A proline, flanked by a valine and a leucine in one loop, marks the surface of interest on an FHA domain-containing protein from Mycobacterium. The binder is a nanobody. Nothing here is measured: the complexes are computed, and each verdict on binding comes from evaluating those models.

Target sequence: MTRAPQPVLTVRTGPVQRTFSAGRDVIVGSDMAADLRIAHPLVGRAHLLLRFEQGNWIAIDNNSPNGIFVDGRRVPLVDIHDGLTVNLARPDGPRVAFEVGHHQGIVGLIPETDRIPAAEPPPPSPPGCR

Starting nanobody: QVQLVETGGGLVQAGGSLRLSCAASGNISSMLLLGWYRQAPGKQRELVAAILIIGSTYYADSVQGRFTISRDNAKNAVYLQMNSLTPEDTAVYFCNARAPRRGPSPDEYNYWGQGTQVTVSS

Folding the sequences together gives this model.
């Protein structure tokens, strides 16, 4: 009765980290409604779209004003591998980092190592934010 | 496997127009990107225009407003309408289709045509 492992994507920008499961598109951008918000003047409202497609996560430039960059080169999309980084808006613009994984609801195992290498982001603000 | 064949290149005067066509032998409806690249002598290949799986389009800054990419799913084809051409547009133009990655070899998911020459005279 074991369900297949659920693909997940952990997305980091500065001190902020969020983890998403496959099943819907994820928006990274400057809009308050983005799934991961980056408040930067050159970042589009819904700048970057992340999608799980046919077994792979992909990062897609969602018609942004200034594009997305990998290794200093502007690209319309990129396959996400574990450890990929993307810059928004400029080759040296805001950095978005990715970790690729799966979640299966493992019982009793996850916290065996003492790992506080980066500050965990605070919980979202209470309801009432737009 | 998908085979791509470009047609429509040729010689044209500056200010003129050309329409490139790319016929695909395989299904292109699920591609992440359908696009056109170009390569001028001594330069690296650059992306000129693309249709992304999300339905949006991409254009290089140098061609924005002059070039239009489109597709015809019934004909399994991709087009590039090029207007207001200048000598700087002279290059070999390549059709590209990119599937989701399925392994380490680009040949298994990144398909290219053989190219068609576009020459813009002053």
């Amino acid at each position: 009765m074991t369900r297949a492992p659920q693909p997940v994507l952990t997305v980091r920008t500065g001190p902020v980290q969020r983890t998403f499961s496959a099943g819907r598109d994820v928006i990274v951008g400057s809009d308050m409604a983005a799934d991961l918000r980056i408040a930067h003047p050159l970042v589009g409202r819904a700048h970057l779209l992340l999608r799980f497609e046919q077994g792979n996560w992909i990062a897609i430039d969602n018609n942004s004003p200034n594009g997305i960059f990998v290794d200093g080169r502007r690209v319309p999309l990129v396959d996400i591998h574990d450890g990929l980084t993307v810059n928004l808006a400029r080759p040296d613009g805001p950095r978005v980092a990715f970790e690729v994984g799966h979640h299966q609801g493992i019982v009793g195992l996850i916290p065996e190592t003492d790992r506080i290498p980066a500050a965990e982001p605070p919980p979202p603000s209470p309801p009432g934010c737009r | 496997q998908v085979q791509l064949v470009e047609t429509g290149g040729g010689l044209v005067q500056a200010g003129g127009s050309l329409r490139l066509s790319c016929a695909a032998s395989g299904n292109i409806s699920s591609m992440l990107l359908l696009g056109w690249y170009r390569q001028a002598p001594g330069k690296q290949r650059e992306l000129v225009a693309a249709i992304l799986i999300i339905g949006s389009t991409y254009y290089a800054d140098s061609v924005q407003g002059r070039f239009t990419i489109s597709r015809d799913n019934a004909k399994n084809a991709v087009y590039l309408q090029m207007n207001s051409l200048t000598p700087e547009d002279t290059a070999v133009y390549f059709c590209n289709a990119r599937a989701p990655r399925r392994g380490p070899s680009p040949d298994e998911y990144n398909y290219w045509g053989q190219g068609t020459q576009v020459t813009v005279s002053s």

Numbering runs sequentially along each chain, with no antibody scheme. Mutations are always in the binder, and target residues are labelled as such.

At the start, binder L33, L47, L52 and Y58 gather around that proline, target P76. Binder I54 lies against target L49, I60 and N62, while salt bridges join binder D61 to target R74 and binder R98 to target D79. Each mutant is made from, and compared with, the best design so far, called the incumbent.

What does N110H do in CDR3?

Result: It is expected to enhance affinity and becomes the incumbent. Neither side chain holds a steady contact with the target. Elsewhere, binder R101 gains contact with target D79 and binder L33 leaves target L77, but these changes offer no clear explanation.

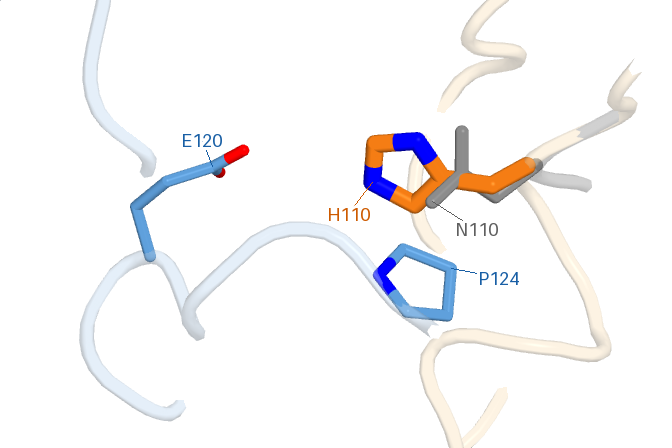
N110H near target E120 and P124, with the old binder overlaid on the new pose (old side chain gray, new orange, target blue). Throughout, dashed lines are the polar contacts of just the one model drawn; a bond that most other predictions lack is treated as absent in the text.

How does S56R+Y58F+R101L, spanning CDR2 and CDR3, fare?

Result: This mutant is predicted to bind far worse and is dropped. Where serine grazed target D61 and N63, R56 hydrogen-bonds to target N62 and leans on N63. F58 adds contact with target V75. L101 loses arginine's contact with target D79 and its backbone hydrogen bond to target N56. Crowding at binder 56 or the losses at 101 could be responsible, but neither is isolated.

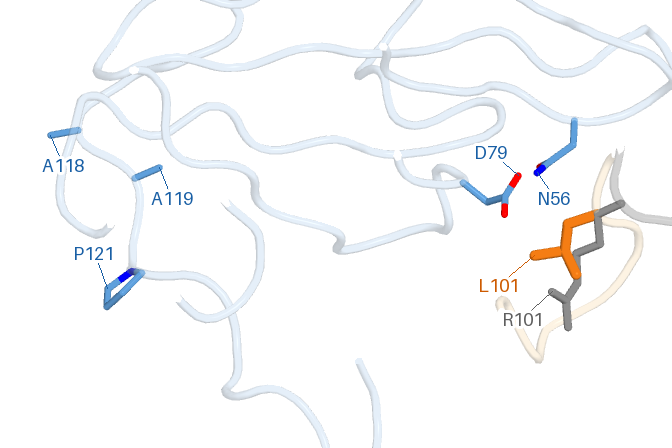
R101L with target N56, D79, A118, A119 and P121.

What happens with Y58F+Y59I+D107E in the same two loops?

Result: Affinity is expected to rise, and all three mutations pass into the incumbent. F58 keeps tyrosine's contacts with target R74 and P76 and adds V75. I59 preserves the backbone hydrogen bond to target R74, while binder 107 stays without a steady partner. A ring with no hydroxyl may suit this greasy patch, though the credit cannot be divided.

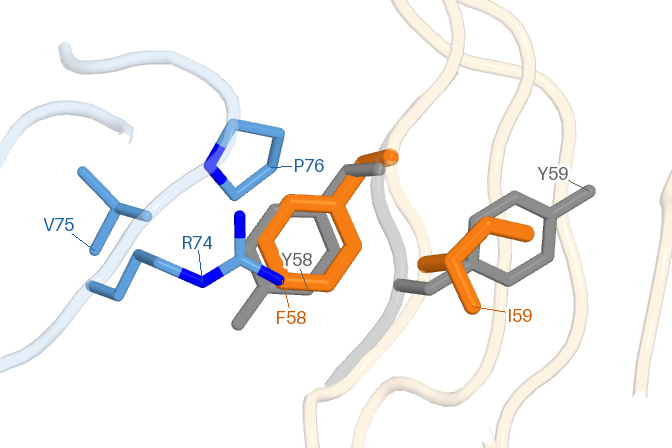
Y58F+Y59I with target R74, V75 and P76.

How does CDR2 respond to L52T?

Result: The mutant is predicted to bind better and takes over as incumbent. Leucine rested on target P76, whereas threonine meets target I60. The pose shifts, bringing binder S56 against target N62 and giving binder T57 a backbone hydrogen bond to target N63. The shorter side chain plausibly lets CDR2 settle against that polar loop.

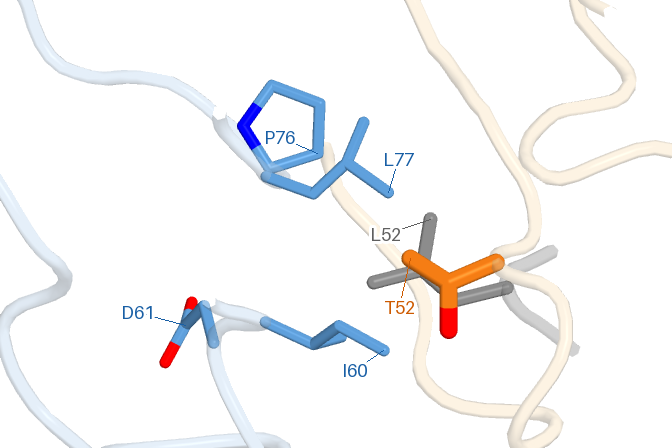
L52T with target I60, D61, P76 and L77.

What follows from T57L+P100Y+R101Q, in CDR2 and CDR3?

Result: Predicted affinity is about the same, so the incumbent stays. L57 and Q101 keep the backbone hydrogen bonds to target N63 and N56, respectively; such bonds need no particular side chain. Y100 extends from target Q54 to E53 and I58, and binder T52 reaches target L77, but Q101 loses target D79. The changes may cancel, or each may matter little.

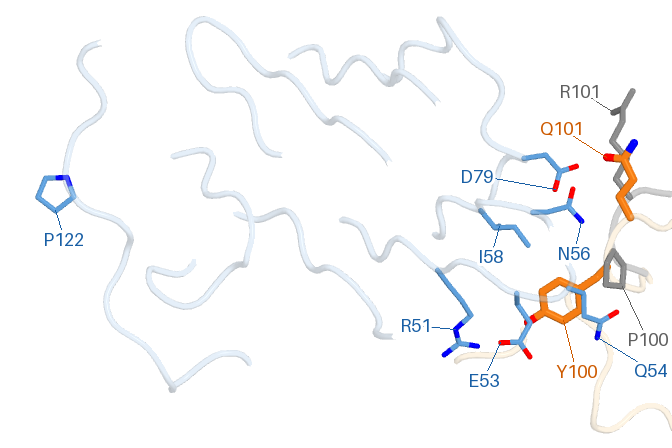
P100Y+R101Q with target R51, E53, Q54, N56, I58, D79 and P122.

What is the effect of F58A in CDR2?

Result: It is expected to reduce affinity and is not kept. The ring covered target R74, V75 and P76; alanine only brushes P76. As the pose moves, binder L47 leaves target P76, and target R74 loses its hydrogen bond to binder I59 and its salt bridge to binder D61. A new hydrogen bond from binder R102 to target Q54 does not compensate. The ring appears to brace its neighbors.

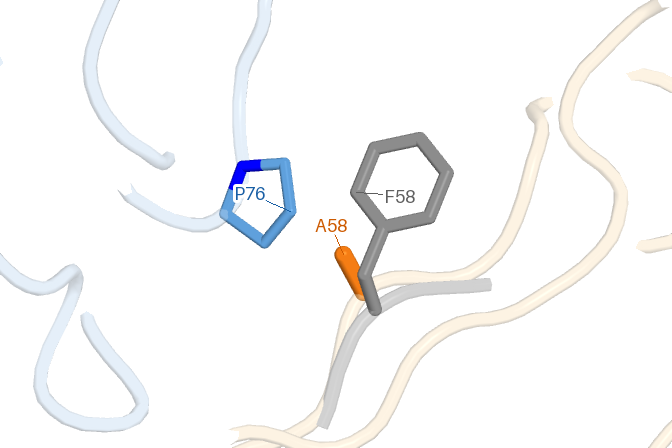
F58A with target P76, the old binder overlaid on the new pose.

How does I54M+F58L+I59V, all within CDR2, compare?

Result: Far worse binding is predicted, and the incumbent stands. M54 retains target L49 but loses I60 and N62. L58 keeps only target R74, and V59 lacks the backbone bond to it. In the shifted pose, binder L47, S56 and T57 also lose contacts. Flexible methionine may fit less snugly than branched isoleucine, but any of the three mutations could contribute.

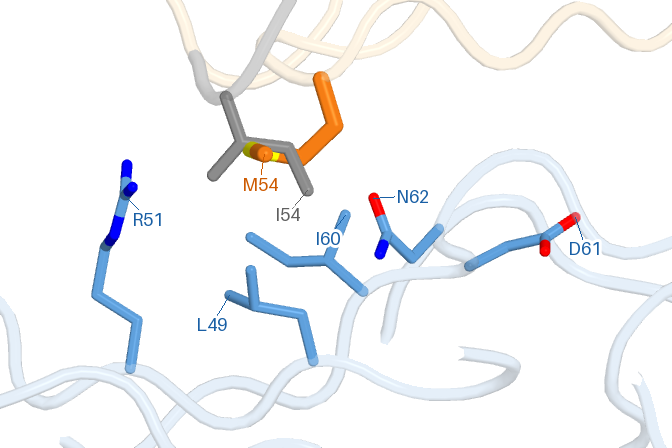
I54M with target L49, R51, I60, D61 and N62.

What about T52V+S56N+F58G in that same loop?

Result: The combination is expected to reduce affinity sharply and is discarded. V52 adds target P76 and L77 to I60. N56 trades serine's bond to the target D61 backbone for hydrogen bonds to target N62 and N63. G58 makes no steady contact, and the displaced binder loses its backbone bonds to target N63 and R74, along with contact at target L49. Given F58A, the missing ring is a likely contributor.

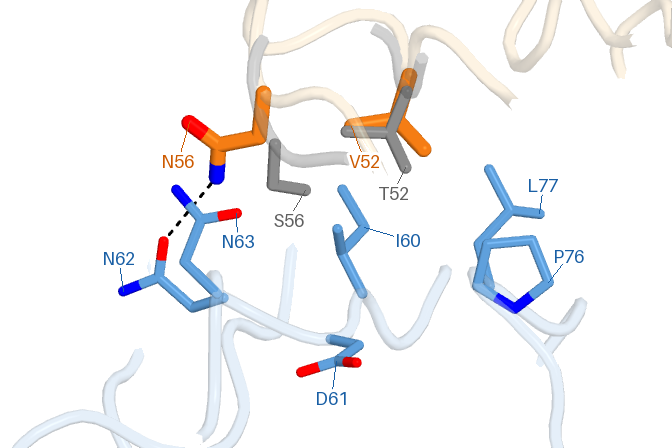
T52V+S56N with target I60, D61, N62, N63, P76 and L77.

What does R98A do to CDR3?

Result: This mutant is predicted to bind much worse and is set aside. Arginine forms a salt bridge with target D79, whereas short, uncharged alanine has no steady partner. With no other contact changing, that charge pair is the likely reason.

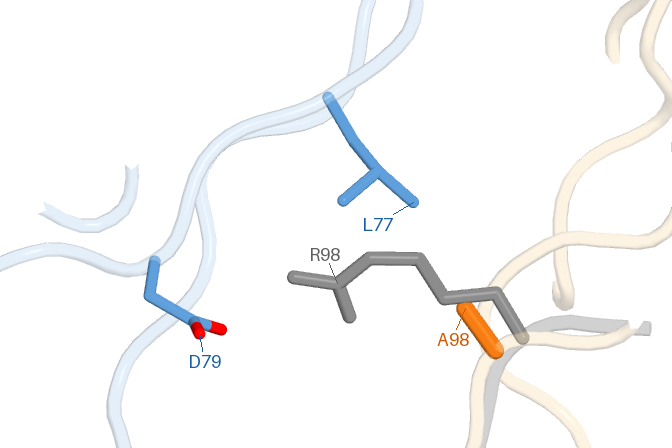
R98A with target L77 and D79.

How does P100T, also in CDR3, perform?

Result: Expected affinity hardly moves, and the incumbent remains. Proline lay against target Q54; threonine adds a hydrogen bond to it and touches target N56. An exposed hydrogen bond may gain little because it replaces bonds to water.

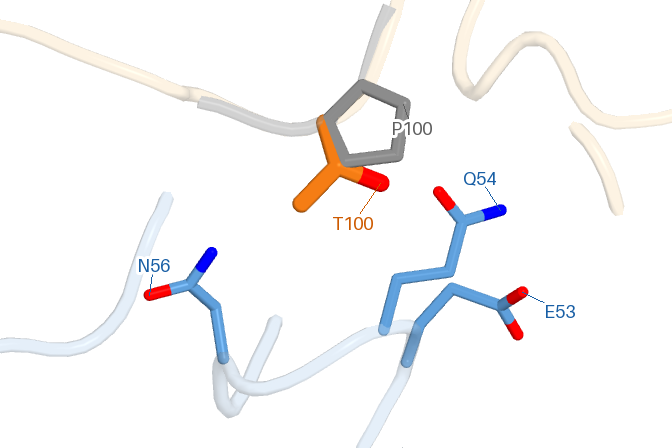
P100T with target E53, Q54 and N56.

What is the outcome of R98L in CDR3?

Result: A large drop in affinity is predicted, so R98 stays. The model cannot place this mutant reliably, leaving its contacts unknown. Leucine cannot form the salt bridge to target D79, and together with R98A this suggests that nonpolar bulk is no substitute for arginine's charge and reach.

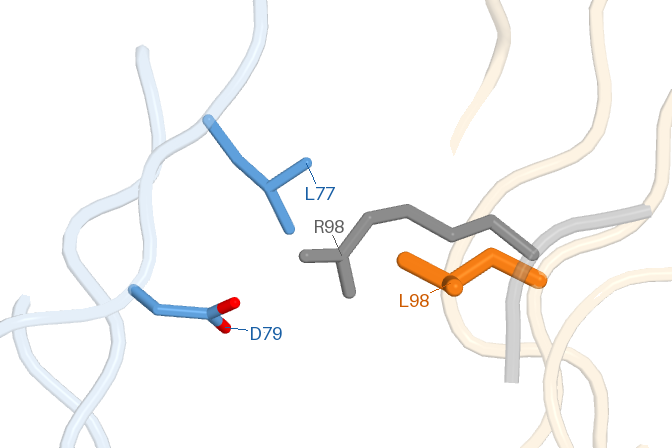
R98L overlaid on the incumbent's pose, with target L77 and D79.

What does P106W bring to CDR3?

Result: The mutant is predicted to bind about as well as the incumbent and is not adopted. Proline had no steady contact, while tryptophan meets target P121 and P122. These lie in the proline-rich tail, which may be too mobile to reward the contact.

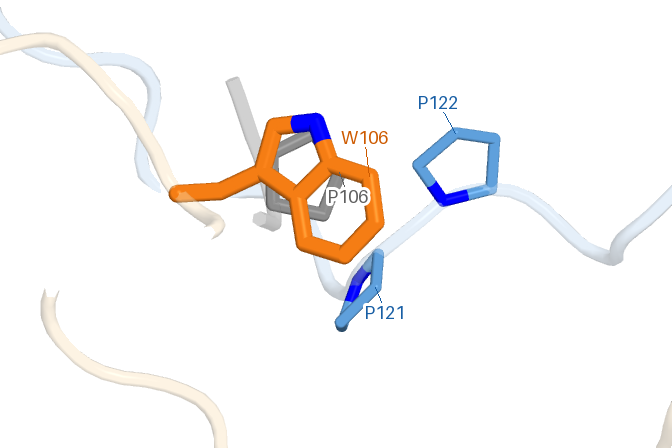
P106W with target P121 and P122, the old binder overlaid on the new pose.

How does the CDR3 mutation Y109F fare?

Result: No real change in affinity is expected, and the incumbent holds. The pose shifts, but neither ring engages the target steadily, so the hydroxyl seems dispensable.

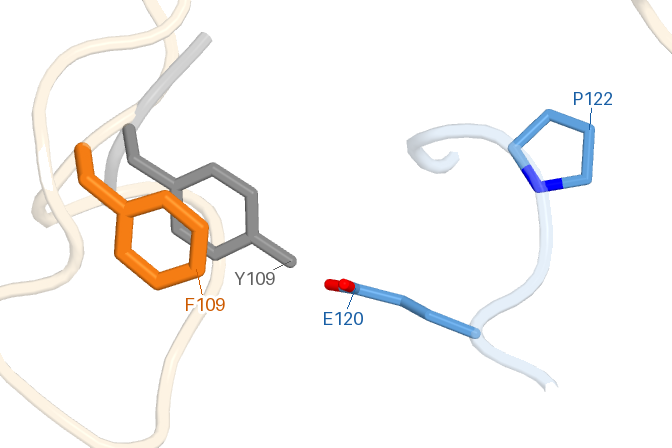
Y109F with target E120 and P122.

What comes of F58L+I59T+P100R, across CDR2 and CDR3?

Result: Predicted binding is roughly unchanged, and the mutations are not carried forward. L58 holds target R74 and P76 but loses V75, T59 loses the backbone bond to target R74, and R100 stays against target Q54. The shifted pose costs binder L33, L47 and I54 contacts, while binder S30 gains a backbone bond to target Q54 and binder Y37 and N96 reach target P121. These gains may offset the losses. Leucine at binder 58 is evidently tolerable in some combinations.

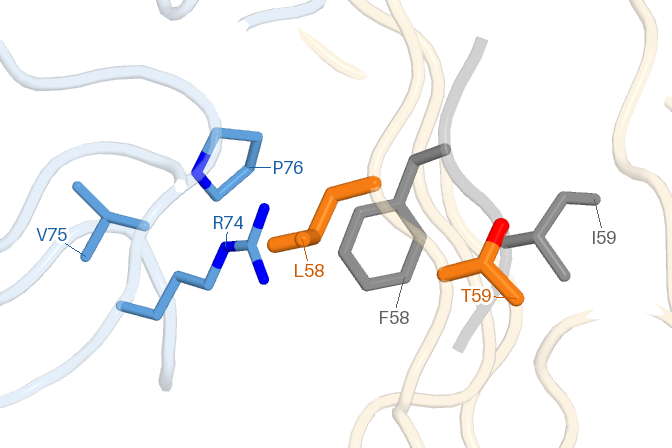
F58L+I59T with target R74, V75 and P76.

What does S56T change in CDR2?

Result: It is expected to reduce affinity greatly and is rejected. Threonine keeps the hydrogen bond to the target D61 backbone and adds one to target N63, but leaves N62. The pose shifts, binder W112 meets target P123, and binder T57 loses its backbone bond to target N63. The extra methyl group probably disturbs a close fit.

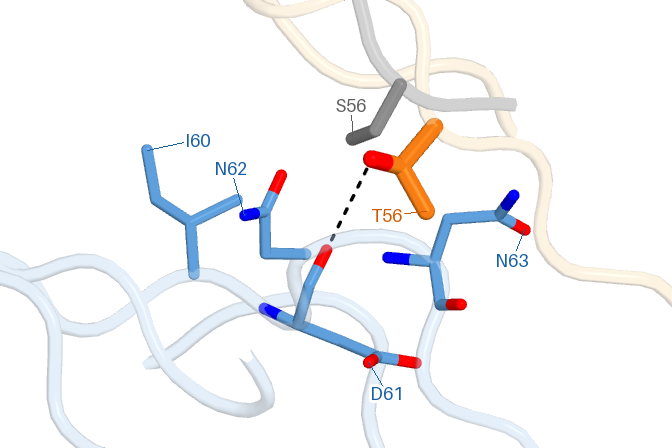
S56T with target I60, D61, N62 and N63.

The best design overall is L52T+Y58F+Y59I+D107E+N110H. It is predicted to bind far better than the starting nanobody, with a confidently modelled interface.

Final nanobody: QVQLVETGGGLVQAGGSLRLSCAASGNISSMLLLGWYRQAPGKQRELVAAITIIGSTFIADSVQGRFTISRDNAKNAVYLQMNSLTPEDTAVYFCNARAPRRGPSPEEYHYWGQGTQVTVSS

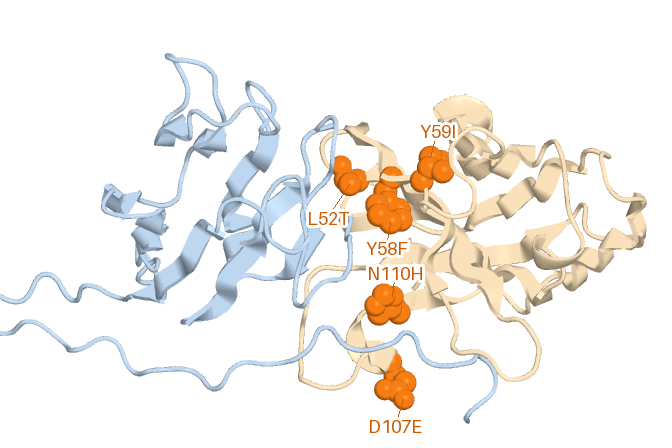
The whole final complex, with the target pale blue, the binder pale orange and the side chains that differ from the start as orange spheres.

The predictions favor a binder that pairs R98 with target D79 and covers target R74, V75 and P76 with a large nonpolar side chain at 58, phenylalanine in the best design. Binder L33, L47 and D61 complete that patch. Along target I60 to N63, they favor small polar residues, T52 and S56, beside the branched I54, although that isoleucine is never tested alone. Backbone hydrogen bonds from binder 57, 59 and 101 also support the modelled interface.

The models argue against nonpolar replacements for binder R98, tiny residues at 58 and anything larger than serine at 56. Binder 100, 106 and 109 tolerate the substitutions tried, and extra contacts with target Q54 or the proline-rich tail bring no predicted gain.